# Design review: a nanobody against a bacterial SIS domain-containing protein

Target, an SIS domain-containing protein from bacteria: MKNFFRSFNDSVHQAVGCLVVTNRGGQIIENEQAFRELCGISRGIQEQGRKQYLVGNGASASFANHMALDWTKNGGVPSHAFSDSSLLTAMGNDLGYEEAFSAPLSWYAKSGDLLITISSSGNSPNIIRTIDTARKKGMGVITLSGLRPDNQSRQLGDLNLYTGAKTYGVVECAHQILLHAWLDLFIGIEEWSTGDFQNMRQVRD

Starting nanobody, numbered sequentially rather than by an antibody scheme: QVQLQESGGGLVQAGGSLRLSCAASGSSSLFTFMGWYRQAPGKQREFVAISLLDMRDYAGSVKGRFTISRDNAKNTVYLQMNSLEPEDTAVYYCNVYYGLDSYWGQGTQVTVSA

This is the structural model for those sequences.
């Protein structure tokens, strides 16, 4: 009989293991190839002097903030999130919360920048509006979603990372795993490889 | 690994046109970043045009004259160069990013005579 803790961990492992990546035409991309493409996109952003913008709500806002830090500091790819409380309250009060990310994106982002959306439901109105704004500005779009397989954001990105877990907690864990895997692959961290762990470089003391 | 084959360079008079091609081959059948750079004698390699996902972008000096396009089925990127000027004379390089690596072709010479 599994205990709850093991069962939870197995569910996270399964959610990550059952990742489905699709391109804009809905074709499935093999997961190892998808991560190579994600790295290539971020390398292109870096080489062209462009920026990555990450947006999400709740826990996904925390993921966006953290990954913007890690991409910028450790990855050398300038990245931003729109989580300044003054900005968010002004957007919500003055324009409506549906505009909370799309409005600042329209002010700061430029053609050729990258939008990364993190939405467990894939249906949050402020996320969908932000994708529309990104398209109009000529940005690339990467989506992370979960829960229902037919969610809106999964239909809208250039690459769409779908984790088919049924609860917010498992989806959120899976999303943060995917986000770190993308960055760690990009910068060459291999703690998860079959190499000698005793010689592993400490990066984030 | 990934291999790139550029073609379409040559000698052309000012005001003329050329179309460059770059075919990517190797272990991958899909590239989301493909671009063009150029290097004139004695100068550093400079950005010309990029196709990244659905985005197309150009260096200011070529915008309106050059058009990048691609055929995903063939993993081939094209650079249509119109209204060529002598300062466009350079070796043109195709570039892709895939995984951890950047890949470059051998280059194709473009020479624009006055």

All structures and binding outcomes here were computed, and none was measured.

## 1. Y97N

Versus the running best, then the starting nanobody, Y97N was predicted to bind worse. The substitution replaced a large aromatic side chain in CDR3 with a short polar amide. Neither design could be placed reliably on the target, so no contact explained the decline. Y97 was kept.

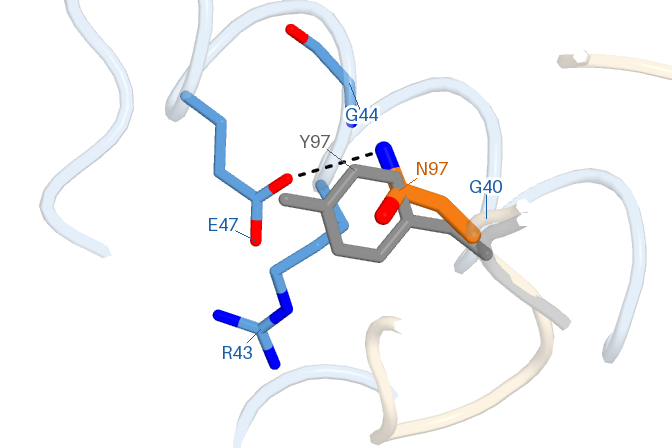
Y97N near target G40, R43, G44 and E47, with the old side chain in gray, the new one in orange and target residues in blue. Dashes in these pictures mark polar contacts in a single prediction; some don't hold up in repeat predictions, and the text doesn't count them.

## 2. Y98Q+L100V

In the Y98Q+L100V variant, predicted recognition of the target was poorer than in the running best. CDR3 lost an aromatic ring at 98 and gained a shorter, beta-branched side chain at 100. The binding geometry was uncertain before and after, and the two effects could not be separated. The starting nanobody remained the running best.

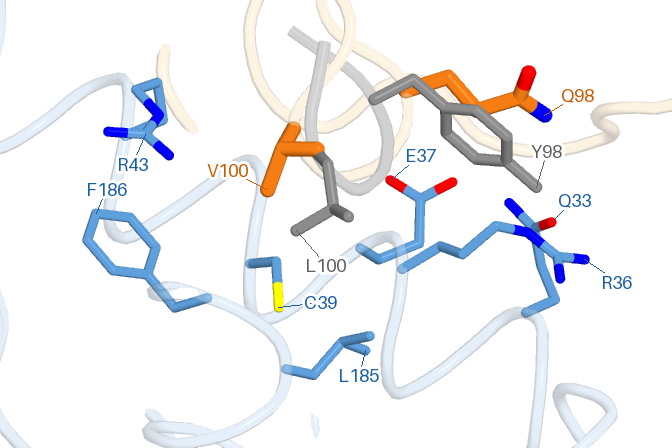
Y98Q+L100V with target Q33, R36, E37, C39, R43, L185 and F186.

## 3. L53N+Y98V+G99M

When evaluated, L53N+Y98V+G99M was predicted to bind more weakly than the running best. It made a CDR2 leucine polar, shrank a CDR3 tyrosine and gave the neighboring glycine a long side chain. With no dependable model of either complex, the cause stayed open, and all three substitutions were dropped.

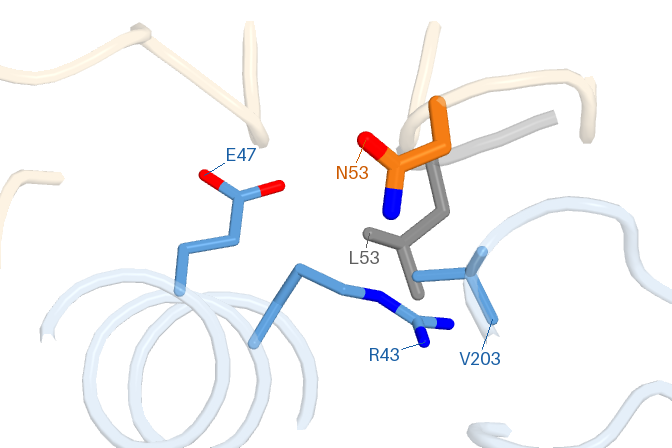
L53N with target R43, E47 and V203, the old binder laid onto the new pose.

## 4. S28T

With S28T, binding to the target was expected to be better. Threonine kept the hydroxyl at this CDR1 position and added a methyl group. The nanobody now took a defined position on the target, although its T28 made no consistent contact there. The contacts therefore did not explain the gain, which may have come indirectly through loop shape. S28T was carried forward.

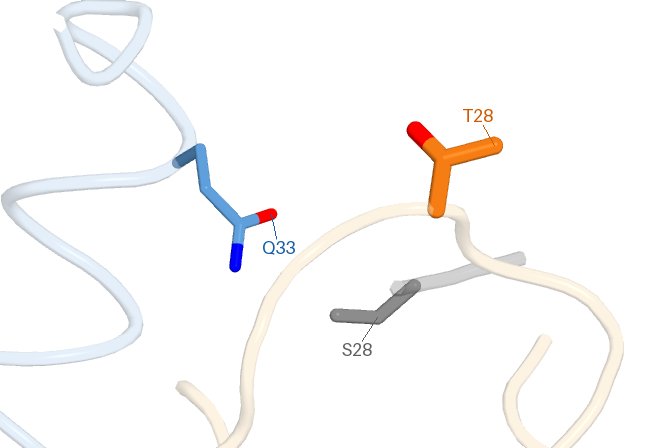
S28T beside target Q33.

## 5. Y97L

Versus the running best, Y97L was predicted to bind far worse. The CDR3 tyrosine had rested against target G40, R43 and E47, along one face of a helix. With leucine, the complex was no longer modelled reliably. In this version of the loop, the smaller side chain may have covered too little of that face. The S28T design remained the running best.

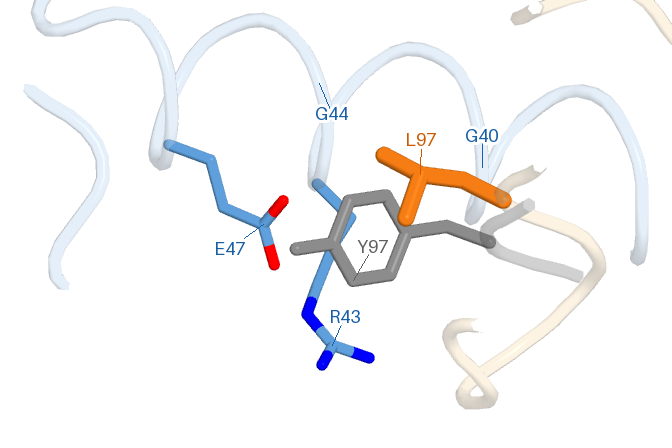
Y97L with target G40, R43, G44 and E47.

## 6. Y97L+L100P

In the Y97L+L100P variant, predicted recognition was improved over the running best. Binder L97 retained the tyrosine's contacts with target R43 and E47, though not with G40. At binder position 100, leucine had leaned on target F186, whereas proline lay against L185.

Since Y97L alone had fared far worse, the rescue could be attributed to L100P. Proline restricts the backbone and may have held CDR3 in a shape that suited leucine at 97. Both substitutions were carried forward.

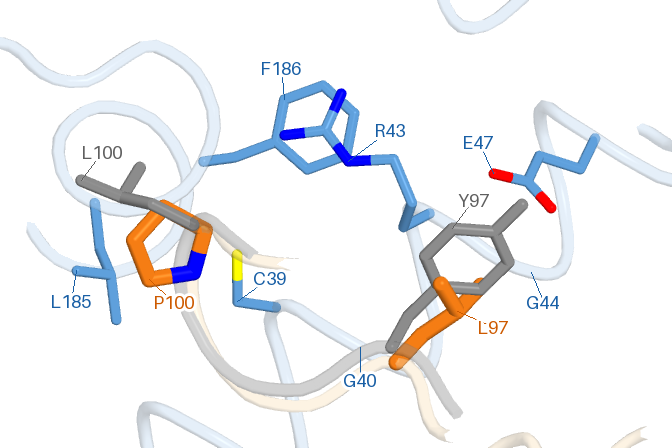
Y97L+L100P with target C39, G40, R43, G44, E47, L185 and F186.

## 7. L53N+D54E

On evaluation, L53N+D54E was predicted to bind far more weakly than the running best. In CDR2, L53 had contacted target I41 and D158, while binder D54 formed a salt bridge with target R24 despite the nearby negative charge of D158. The variant could not be positioned with confidence.

Asparagine was probably a poor partner for the nonpolar isoleucine, and the longer glutamate may have misplaced the charge. Either could have caused the loss, and neither was kept.

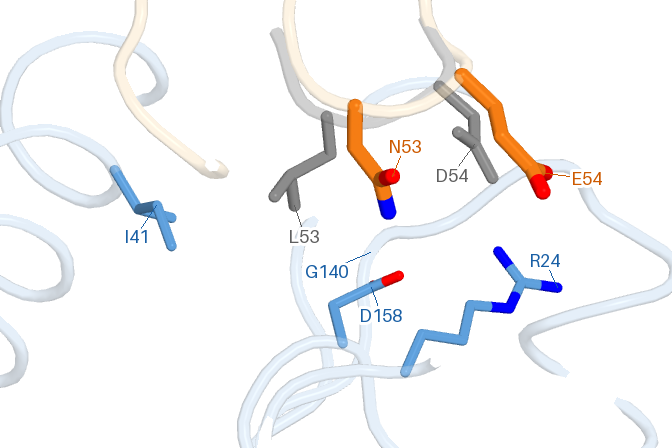
L53N+D54E laid onto the earlier design's pose, with target R24, I41, G140 and D158.

## 8. S29G

With S29G, binding was expected to be comparable to that of the running best. The CDR1 serine had hydrogen-bonded to target E37, whereas glycine only grazed target Q33. Elsewhere, binder F47 gained contact with target Q48 and binder M55 with target G140. Binder Y98 exchanged packing against target E37 for a hydrogen bond to Q33. These adjustments may have offset the missing hydroxyl. The running best kept S29.

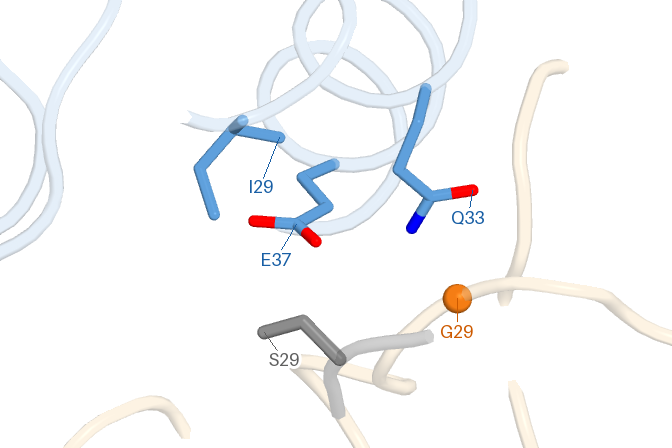
S29G with target I29, Q33 and E37.

## 9. F31M+F33M+G99L

Versus the running best, F31M+F33M+G99L was predicted to bind far worse. In CDR1, F31 had lightly touched target E37 and F33 had covered target G44. In CDR3, G99 had hydrogen-bonded to target R36, backbone to backbone.

No reliable arrangement emerged for the variant. Leucine may have hindered that close backbone approach, but the simultaneous loss of both aromatic rings prevented assigning blame. The variant was set aside.

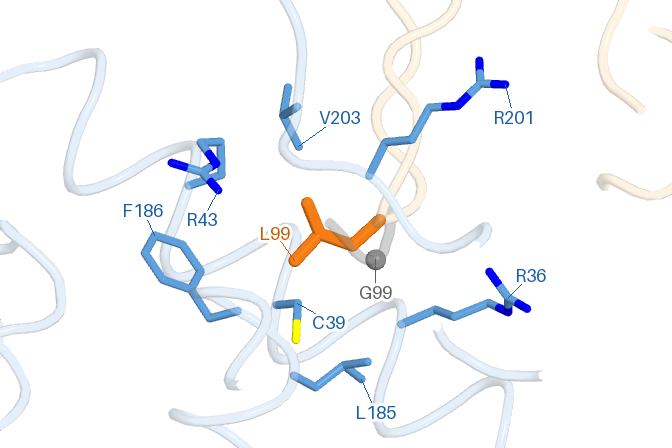
G99L with target R36, C39, R43, L185, F186, R201 and V203.

## 10. L52I

In the L52I variant, predicted recognition was far poorer than in the running best. The CDR2 leucine had fitted against target I41 and G44, and isoleucine left the nanobody's placement uncertain. These side chains match in size and are similarly hydrophobic, but isoleucine branches closer to the backbone. The result suggested that this site was sensitive to shape. L52 was retained.

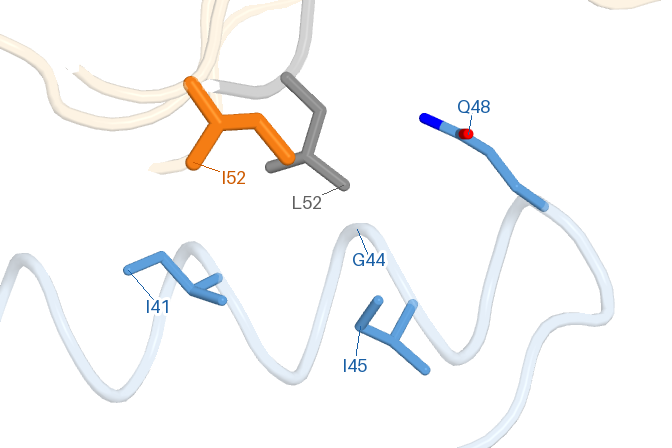
L52I with target I41, G44, I45 and Q48.

## 11. Y98D

When evaluated, Y98D was predicted to bind more strongly than the running best. The CDR3 tyrosine had lain across target Q33, R36 and E37, and aspartate replaced that packing with a salt bridge to R36. CDR1 also adjusted: binder L30 gained packing against target I29 and E37 and a backbone hydrogen bond to E37, while binder T32 stopped packing against that glutamate.

Pairing an acid with the arginine plausibly helped, as may the new CDR1 contacts. Y98D joined the running best.

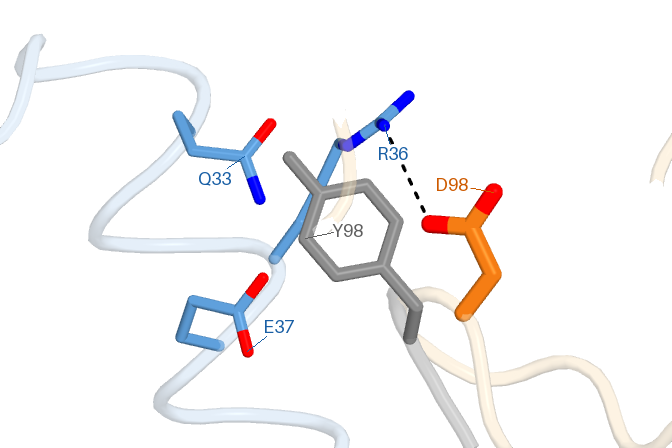
Y98D with target Q33, R36 and E37.

## 12. T28W+L30S

With T28W+L30S, binding was expected to be far poorer. By this stage, binder T28 was hydrogen-bonding to target Q33 and R36, and binder L30 held its new contacts with target I29 and E37. The variant had no well-defined binding geometry.

Tryptophan may have been too bulky for the threonine's polar site. Serine could in principle keep a backbone hydrogen bond, but offered little of leucine's nonpolar surface. These CDR1 substitutions were not tested separately, and both were dropped.

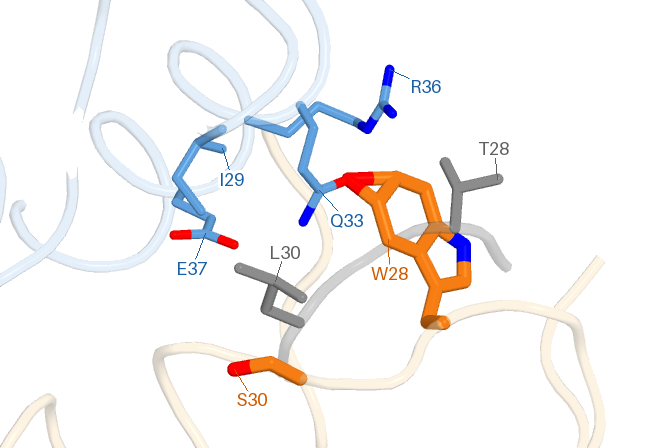
T28W+L30S with target I29, Q33, R36 and E37.

## 13. T32G+F33A+D98Y

Versus the running best, T32G+F33A+D98Y was predicted to bind far better. Binder G32 kept the backbone hydrogen bond to target E37 but gave up threonine's additional bond to E37 and its contact with I41. Binder A33 only brushed target E37 and G40, where phenylalanine had covered G44. The restored binder Y98 traded the salt bridge for packing across target Q33, R36 and E37.

Within CDR1, F31 took over from L30 the contact with target I29 and the backbone hydrogen bond to target E37, and binder S29 lost its bond to E37. Smaller residues at 32 and 33 may have let the loop settle with F31 against the target.

The sequence differed from variant 6 only by T32G+F33A, which supported a benefit from that pair without showing that tyrosine was preferable to aspartate at 98. All three substitutions were carried forward.

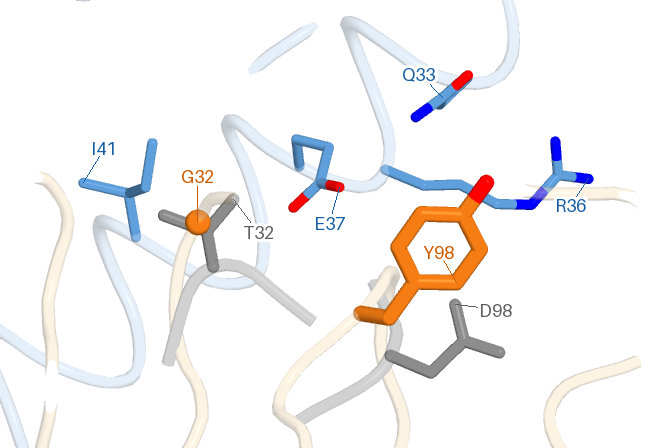
T32G+D98Y with target Q33, R36, E37 and I41.

## 14. F31I+L97Y

In the F31I+L97Y variant, predicted recognition was poorer than in the running best. Binder I31 preserved the backbone hydrogen bond to target E37 and the packing against E37 and L159, but no longer reached I29. Binder Y97 added target G44 and E47 to leucine's contacts with G40 and R43, while binder M55 lost target M139 and G140.

The losses in CDR1 and CDR2 may have outweighed the broader CDR3 contact, though neither substitution was isolated. F31 and L97 stayed.

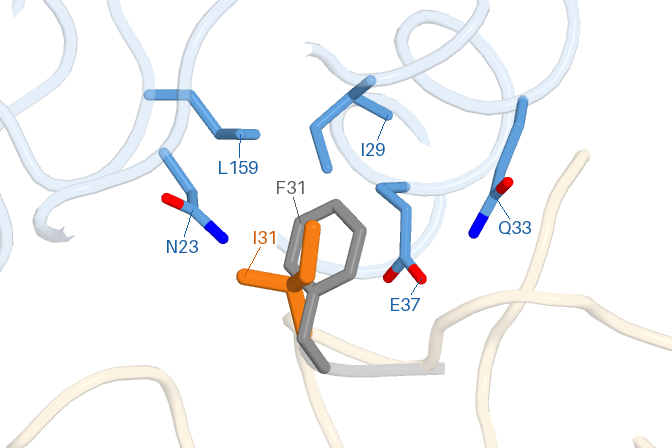
F31I with target N23, I29, Q33, E37 and L159.

## 15. G99F

On evaluation, G99F was predicted to bind far more weakly than the running best. Phenylalanine kept a backbone hydrogen bond to target R36 and added contacts with target C39 and F186. However, binder Y98 lost its packing against target E37, and binder P100 came away from target L185.

A bulky side chain at 99 probably distorted CDR3 at its neighbors' expense. This reading also fitted the poorer variants containing G99M and G99L. Glycine was retained.

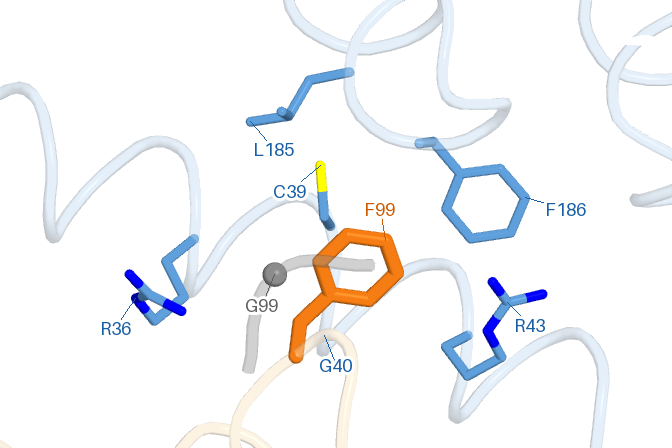
G99F with target R36, C39, G40, R43, L185 and F186.

## 16. D57V

With D57V, binding was expected to be about the same. The CDR2 aspartate had formed a salt bridge with target R50, whereas valine made only glancing contact with target Q48. Binder M55 gained contact with target G138. Either that compensated, or the salt bridge contributed little, as is common for ion pairs exposed to water. The running best kept D57.

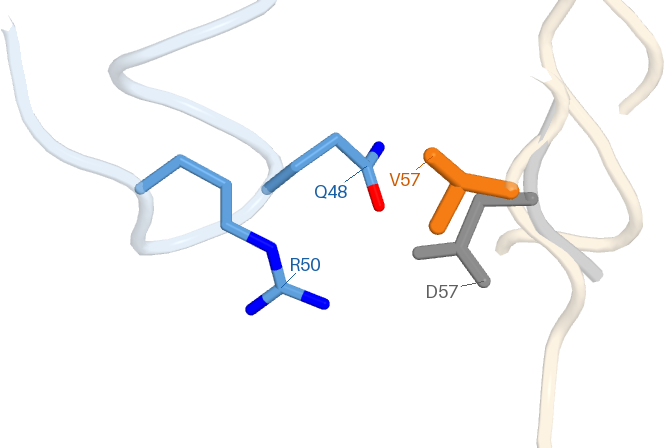
D57V with target Q48 and R50.

## 17. Y98R

Versus the running best, Y98R was predicted to bind far worse. The CDR3 tyrosine had spanned target Q33, R36 and E37, and arginine yielded no trustworthy model of the complex. Repulsion from target R36 was a plausible cause, consistent with the earlier gain from aspartate at this position. The substitution was dropped.

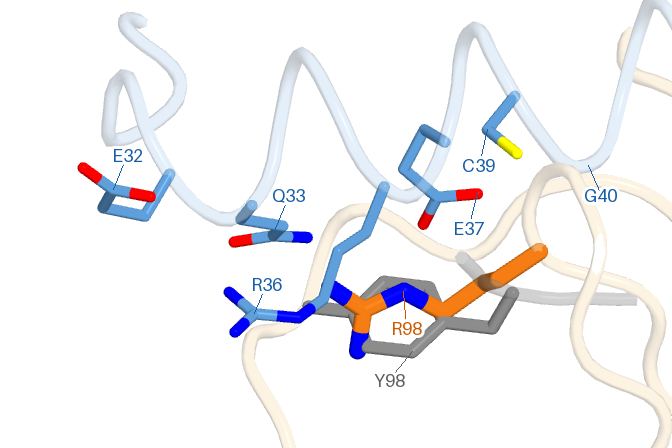
Y98R laid onto the earlier design's pose, with target E32, Q33, R36, E37, C39 and G40.

## The final design and what the target favored

Variant 13 was the best overall, carrying S28T+T32G+F33A+Y97L+L100P relative to the start. It was predicted to bind far better than the starting nanobody, with a confidently modelled interface.

Final sequence: QVQLQESGGGLVQAGGSLRLSCAASGSTSLFGAMGWYRQAPGKQREFVAISLLDMRDYAGSVKGRFTISRDNAKNTVYLQMNSLEPEDTAVYYCNVLYGPDSYWGQGTQVTVSA

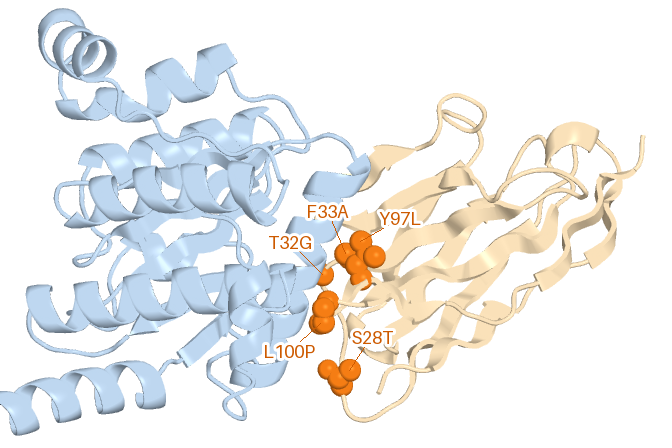
The whole final complex, with the target in pale blue, the binder in pale orange and side chains that differ from the start as orange spheres.

The predictions favored a binder that fitted all three CDRs around the target's helical surface from Q33 to Q48. In CDR1, that meant threonine at 28 beside target Q33, phenylalanine at 31 against target I29, E37 and L159, and small residues at 32 and 33, taken as a pair. The backbone of binder F31 and G32 hydrogen-bonded to target E37.

In CDR2, they favored leucine at 52 against target I41, G44 and I45, with nonpolar L53 also on target I41 and acidic D54 paired with target R24. Binder M55 lay against target G112, M139 and G140, while binder I50 and framework F47 met target Q48. Binder positions 29 and 57 each tolerated the one substitution tried.

In CDR3, they favored leucine at 97 together with proline at 100, and glycine at 99 for the backbone approach to target R36. Binder position 98 suited either a tyrosine lying across that arginine or an aspartate pairing with it.

The predictions argued against beta-branched isoleucine at binder position 52, positive charge at 98, bulk at 99, and leucine at 97 without proline at 100. They also disfavored L53N+D54E, T28W+L30S and F31I+L97Y, each tested as a pair.